The target is aspartyl-tRNA synthetase from Streptococcus.

Target sequence: MSRLITNLIGQKVNIVMEDGRLEWEILDVDGDWVYLERTDKKGNRTEKYIPIDAIYSIERLTLASEGK

Starting minibinder: SMSEERIRRLFISAARFFRRLARRVERGEGDLRLMLRAVYRELVRLRRRSRRFKPEIRETLRELKRFMRRRYPEELAELEAEEAAEQ

Predicted starting complex, target first:
């Protein structure tokens, strides 16, 4: 699990946790903990460390323009 | 609701992370306040939810508080105020 998440560093992904599904950028992985950051539409920046075991799923959307 | 087995796994993860962070602080490895705050908040959350592991979680939280009182007393004061406001 942590190796897979390490490959996503620098990317924005949808992360499903107990409090819902939100888009986060993964900034770092430190052992079994992940550093996440997001900015809402008002410009408010949220960052936090969470344990990997708190993540139910990670969803990545592939953009059509990226495939050309 | 979260199962006691899941709480146990999350607690072990938080306790392990705390111990690694404490060693990194002792070696002078930068500012680890954000990570220690995250561990504090996780332990408080797990303590509130667990029926079976409250004593172990409380003990680890005491160790973390003792460590932070020495090293990051202002951060600890903020976290304790936050914890009290949630009751």

Every structure and effect described here is computed, not measured.

Is the binder's Leu10Lys variant predicted to bind worse than the reference, the best design so far? Yes, far worse. Leu10, in the first helix, rests against the target's Pro51 and Asp53, whereas the lysine variant cannot be placed reliably. A charge probably suits this snug contact poorly, even with an aspartate nearby. Only a variant that improves on the reference replaces it.

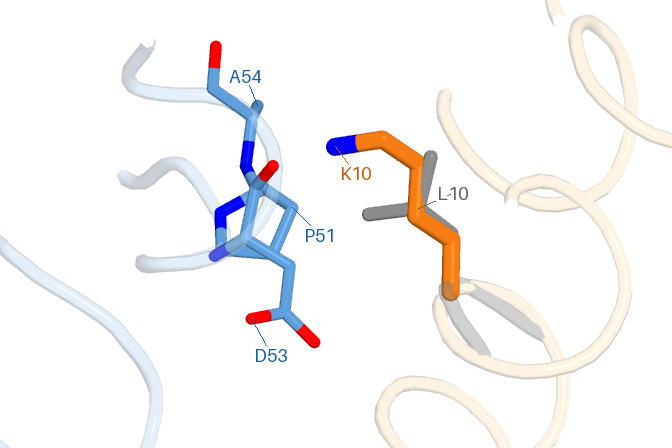
Leu10Lys overlaid on the reference pose near Pro51, Asp53 and Ala54, with the old side chain gray, the new one orange and target residues blue. Dashes in these pictures mark polar contacts in a single prediction; some don't hold up in repeat predictions, and the text doesn't count them.

How does Phe17Ile fare against the reference in the predictions? It fares worse. Phe17, further along the first helix, lies against the target's Asp30 and Trp33; with isoleucine, the binding arrangement becomes uncertain. A branched side chain may be a poor substitute for a broad ring beside tryptophan.

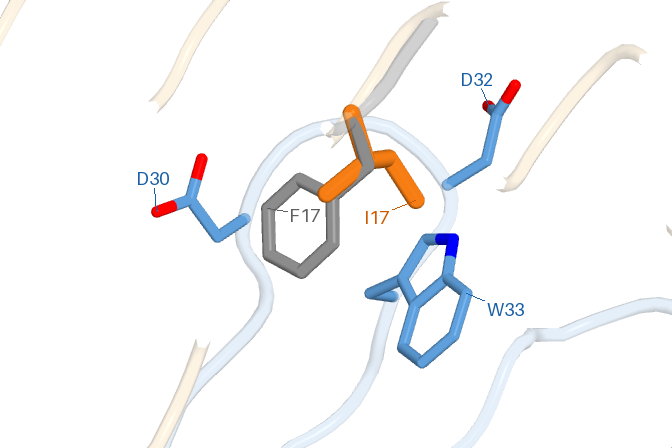
Phe17Ile overlaid on the reference pose near the target's Asp30, Asp32 and Trp33.

Is Leu34Tyr a predicted gain, loss or wash? A loss. Leu34, in the binder's second helix, contacts the target's Tyr35 and Tyr49. The variant has no dependable placement, perhaps because another large ring is hard to fit there.

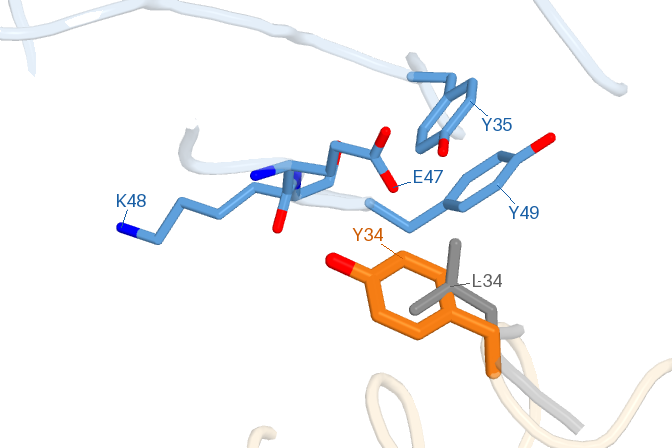
Leu34Tyr with the target's Tyr35, Glu47, Lys48 and Tyr49.

Do Met2Ala, Arg16Lys, Phe17Gly and Glu42Leu together do anything to modelled binding? Yes, they weaken it. In the reference, Met2 grazes the target's Glu18, Arg16 forms a salt bridge with Asp32, and Phe17 and Glu42 both meet Trp33. The variant's contacts are unresolved. Losing the Phe17 ring is a plausible cause, but no mutation is isolated.

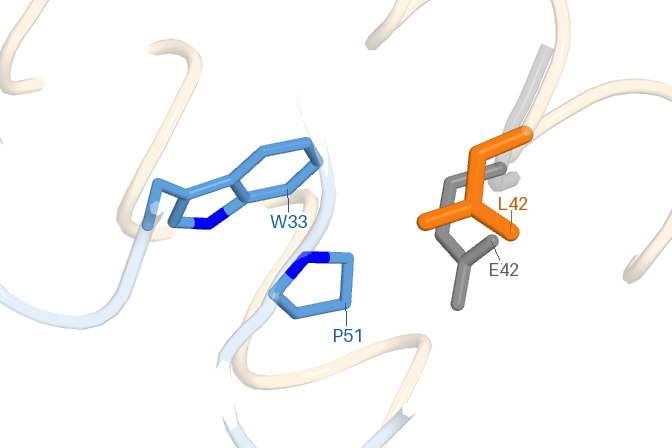
Glu42Leu with the target's Trp33 and Pro51.

Do Ala14Leu, Met35Phe, Ala38Leu and Glu42Lys make the predicted association less stable? Yes, much less stable. Ala14 and Glu42 originally border the target's Trp33, while Met35 and Ala38 lean on its Tyr49. No convincing complex emerges. Three side chains grow and one reverses charge, so crowding or electrostatics could be responsible.

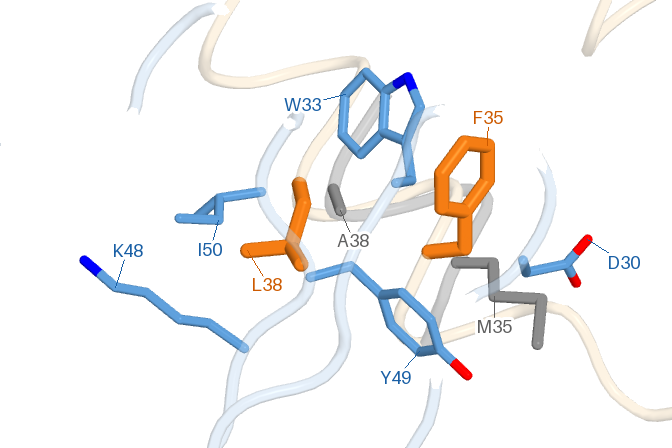
Met35Phe and Ala38Leu overlaid on the reference pose near the target's Asp30, Trp33 and Tyr49.

Would Ile12Phe, Phe17Ile and Met35Gln be expected to disrupt binding? Yes, predicted binding suffers. Ile12 has no lasting target contact, but Phe17 and Met35 meet the target's Trp33 and Tyr49, respectively. The variant's placement is uncertain. Phe17Ile is unfavorable alone, and its companions fail to rescue it.

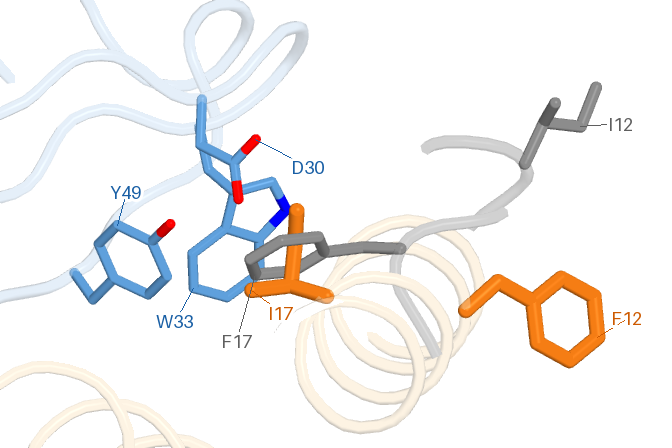
Phe17Ile and Ile12Phe with the target's Asp30, Trp33 and Tyr49.

Is Glu42Trp predicted to bind worse than the reference? No, it is far better, and becomes the new reference. Glu42, in the second helix, holds a charge against the target's largely nonpolar Trp33 and Pro51. Tryptophan keeps both contacts and reaches Ala54, while the binder's Ala14 settles against Trp33. Covering this patch with a large aromatic surface apparently outweighs losing the salt bridge from the binder's Arg45 to Glu18.

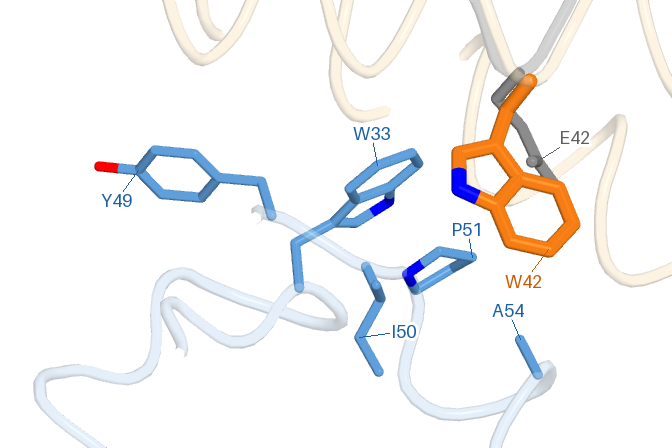
Glu42Trp with the target's Trp33, Pro51 and Ala54.

How does the combination of Leu34Pro, Val39Ala and Arg41Glu fare in the model? It fares better, and all three mutations carry forward. Pro34 only brushes the target's Tyr49, where leucine made fuller contact. Position 39 skims Trp33 before and after, and position 41 has no steady partner either way. These contacts do not explain the gain.

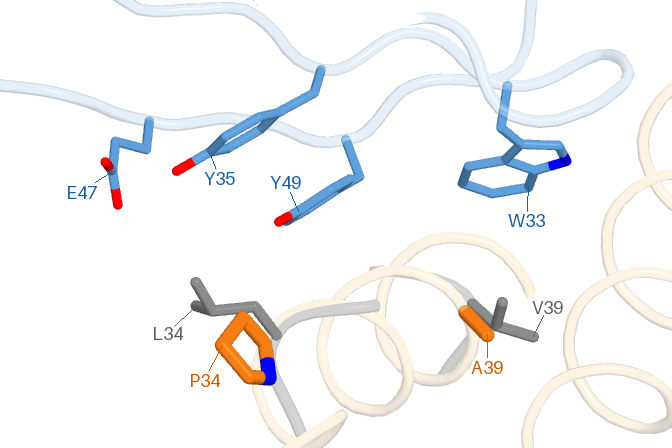
Leu34Pro and Val39Ala with the target's Trp33, Tyr35 and Tyr49.

Does Phe17Asn come out as a predicted gain, loss or wash? A large loss. Asparagine still touches the target's Trp33, but two hydrogen bonds disappear: the binder's Ser13 to Asp32, and its Arg20 to the Asp30 backbone. As with isoleucine, the result suggests that the phenylalanine ring matters, possibly by positioning neighboring residues.

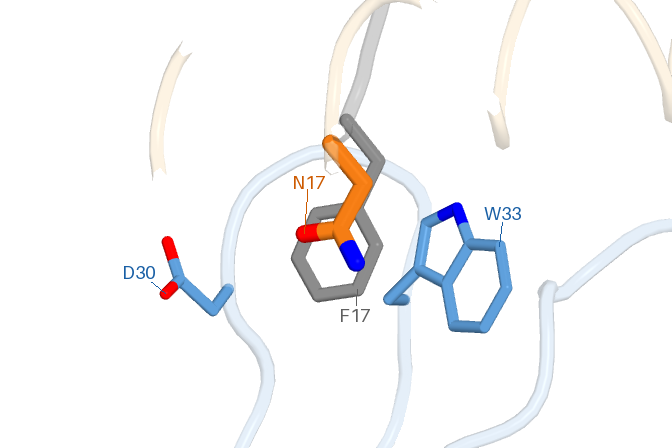
Phe17Asn with the target's Asp30 and Trp33.

Do Leu10Glu, Ala14Met and Arg16Asp change modelled binding at all? Yes, they weaken it sharply, leaving no trustworthy pose. Leu10 covers the target's Pro51, Asp53 and Ala54 in the reference, Ala14 meets Trp33, and Arg16 pairs with Asp32. The two new acids could be repelled by those aspartates, and methionine could crowd Trp33, but their effects cannot be separated.

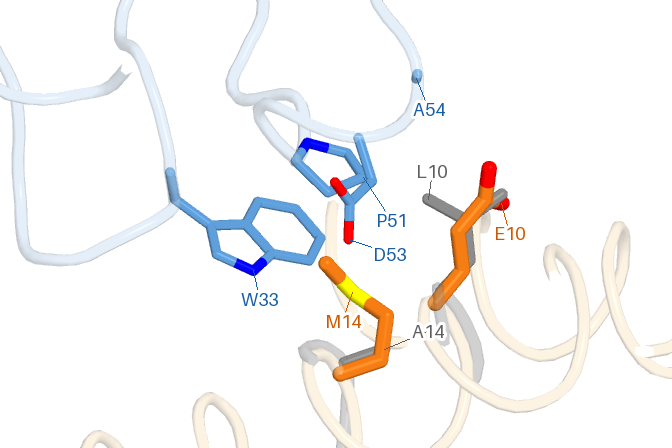
Leu10Glu and Ala14Met overlaid on the reference pose near the target's Trp33, Pro51 and Asp53.

Does Ser13Ile make the computed association less stable? Yes, by a wide margin. Ser13, in the first helix, hydrogen-bonds to the target's Asp32 and Trp33. Isoleucine touches both, plus Asp53, but has no hydroxyl to bond with. The binder's Arg20 also loses its bond to the Asp30 backbone, and a new salt bridge from Arg45 to the target's Asp19 does not compensate. This site appears to need a small polar group.

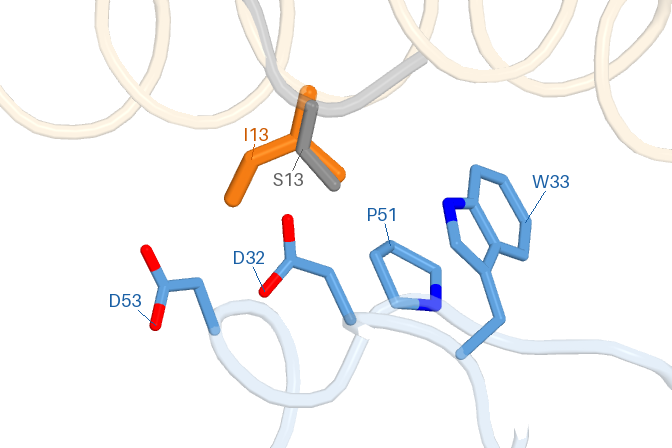
Ser13Ile with the target's Asp32, Trp33 and Asp53.

Would Arg49Lys disrupt predicted binding? No, it looks about the same, so the reference stays. Both side chains form a salt bridge from the second helix to the target's Glu18, suggesting that either positive group serves.

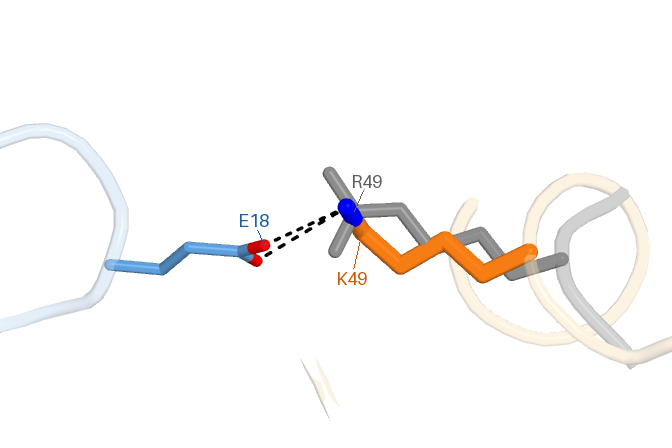
Arg49Lys with the target's Glu18.

Is the variant with Arg6Phe, Leu10Lys, Met35Val and Arg49Thr predicted to bind worse? Yes, far worse. Arg6 normally hydrogen-bonds to the target's Asp53 backbone and lies along Tyr56. Phenylalanine cannot make that bond, threonine lacks the charge to pair with Glu18, and valine has less reach toward Tyr49. The variant cannot be positioned with confidence, although Leu10Lys, already damaging alone, might suffice to explain this.

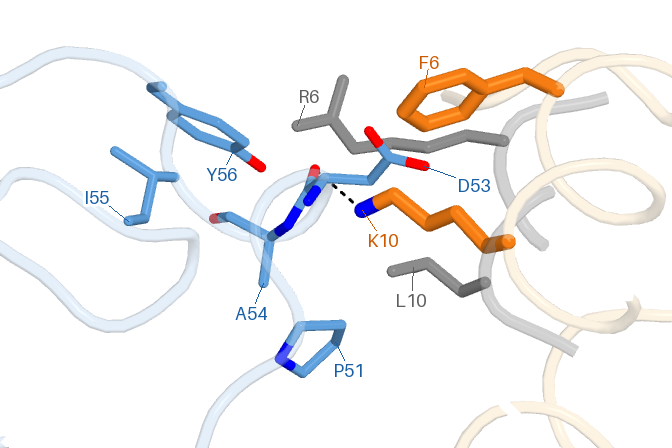
Leu10Lys and Arg6Phe with the target's Pro51, Asp53 and Tyr56.

How do Arg6Glu, Phe17Ile and Met35Arg fare together in the predictions? They fare much worse, with no settled binding arrangement. Glutamate brings negative charge toward the target's Asp53, isoleucine again removes the ring beside Trp33, and arginine replaces a nonpolar contact with Tyr49. Any of these could contribute.

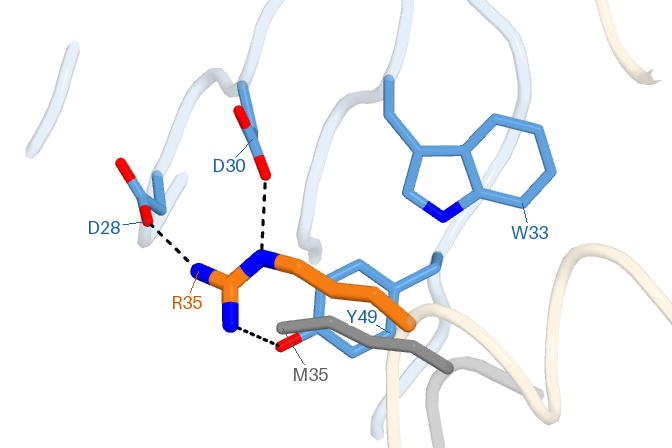
Met35Arg with the target's Asp28, Asp30, Trp33 and Tyr49.

Do Arg6Ser, Arg24Ala and Trp42His add up to a predicted gain, loss or wash? A heavy loss. The original arginines engage the target's Asp53 backbone and Asp30 side chain, and Trp42 spans Trp33, Pro51 and Ala54. The variant's contacts are unclear, but all three replacements are smaller and probably give up support at several points.

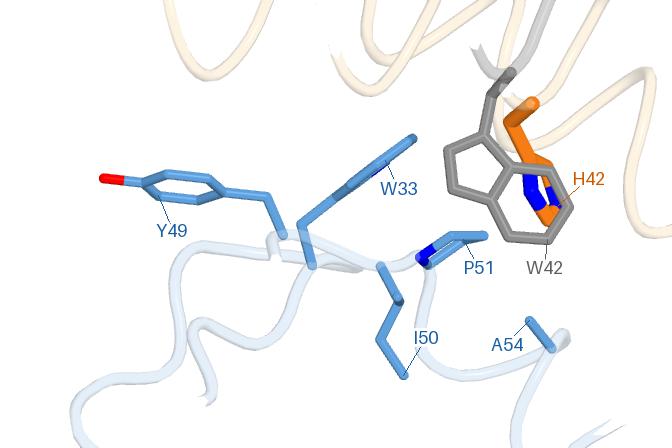
Trp42His with the target's Trp33, Pro51 and Ala54.

Do Leu10Phe, Phe17Ala and Arg49Phe affect computed binding? Yes, they weaken it greatly, and no reliable complex forms in the model. The mutations remove the ring beside the target's Trp33 and the charge facing Glu18, while adding bulk near Pro51. Whether position 10 could tolerate phenylalanine alone remains open.

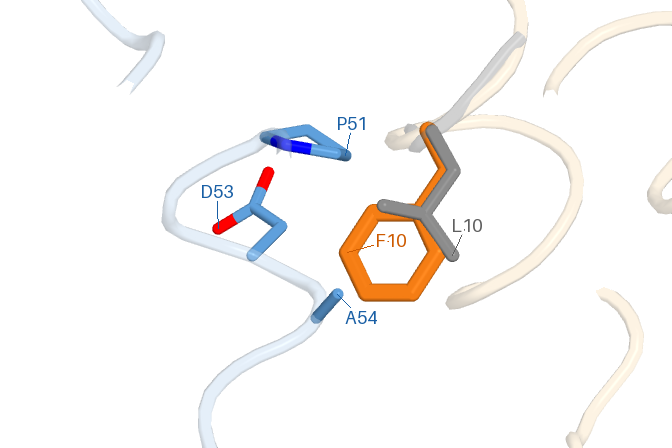
Leu10Phe overlaid on the reference pose near the target's Pro51, Asp53 and Ala54.

Do Ile12Gly, Ala38Gly, Arg49Lys and Arg66Glu make the predicted association less stable? No, it becomes more stable, and all four enter the reference. Gly38 only grazes the target's Trp33 and Tyr49, whereas alanine pressed against Tyr49. The binder's Pro34 now sits against that tyrosine, Arg45 gains a salt bridge to Asp19, and Lys49 keeps the one to Glu18. Positions 12 and 66 have no steady target contact before or after. Glycine at 38 may let the second helix settle differently, but no single mutation can be credited.

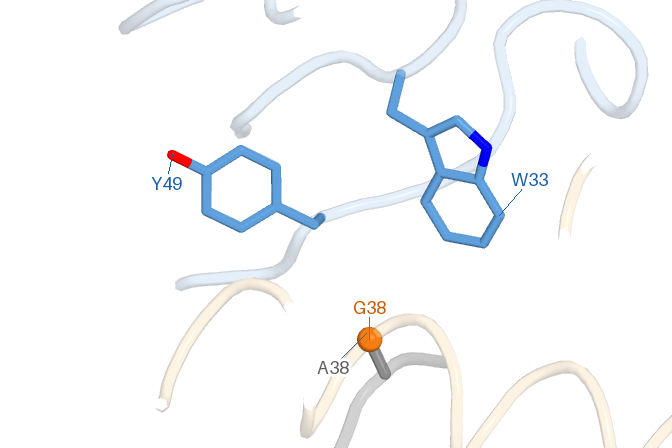
Ala38Gly with the target's Trp33 and Tyr49.

Would Arg71Tyr be expected to disrupt binding? Yes, severely, in the prediction. Arg71, in the binder's third helix, makes no sustained target contact, yet the variant's placement becomes uncertain. The contacts offer no explanation; an effect on the binder's own fold is possible.

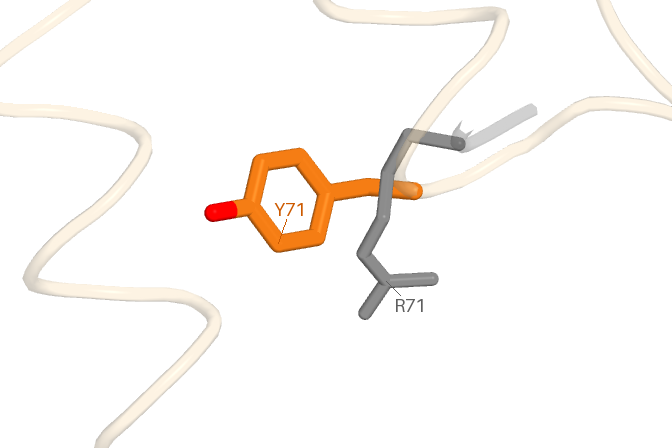
Arg71Tyr, with no target residue close enough to be drawn.

The best design carries Ile12Gly, Leu34Pro, Ala38Gly, Val39Ala, Arg41Glu, Glu42Trp, Arg49Lys and Arg66Glu. It has a confidently modelled interface and is predicted to bind far better than the start.

Final sequence: SMSEERIRRLFGSAARFFRRLARRVERGEGDLRPMLRGAYEWLVRLRRKSRRFKPEIRETLRELKEFMRRRYPEELAELEAEEAAEQ

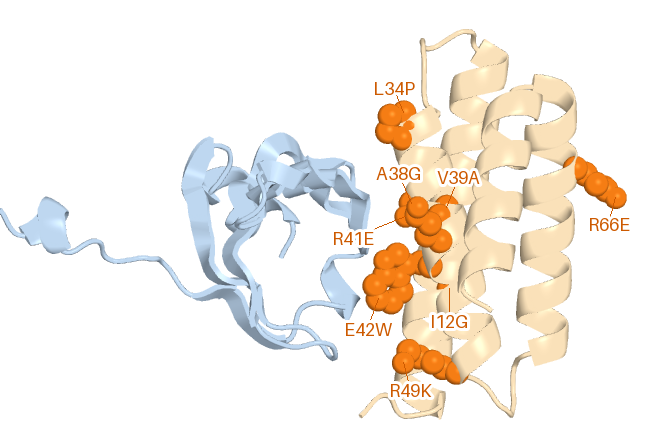
The final complex, with the target pale blue, the binder pale orange and side chains that differ from the start as orange spheres.

The predictions favor a binder that covers the target's Trp33, Pro51 and Ala54 with nonpolar side chains: tryptophan at 42, phenylalanine at 17 and leucine at 10. Beside these, they favor a small hydrogen-bonding serine at 13. The binder's Pro34 and Met35 meet the target's Tyr49, and small residues at 14 and 38 are compatible with the fit, though those choices are not tested individually.

Around this core, the favored design offers positive side chains to an acidic target surface: Arg16 to Asp32, Arg20 and Arg24 to Asp30, Arg45 to Asp19, and lysine or arginine at 49 to Glu18. The binder's Arg6 engages the Asp53 backbone and Tyr56. The predictions argue against charge at 10, a bulky nonpolar residue at 13, losing the ring at 17, tyrosine at 34, and assuming that a position away from the interface, such as 71, is free to change.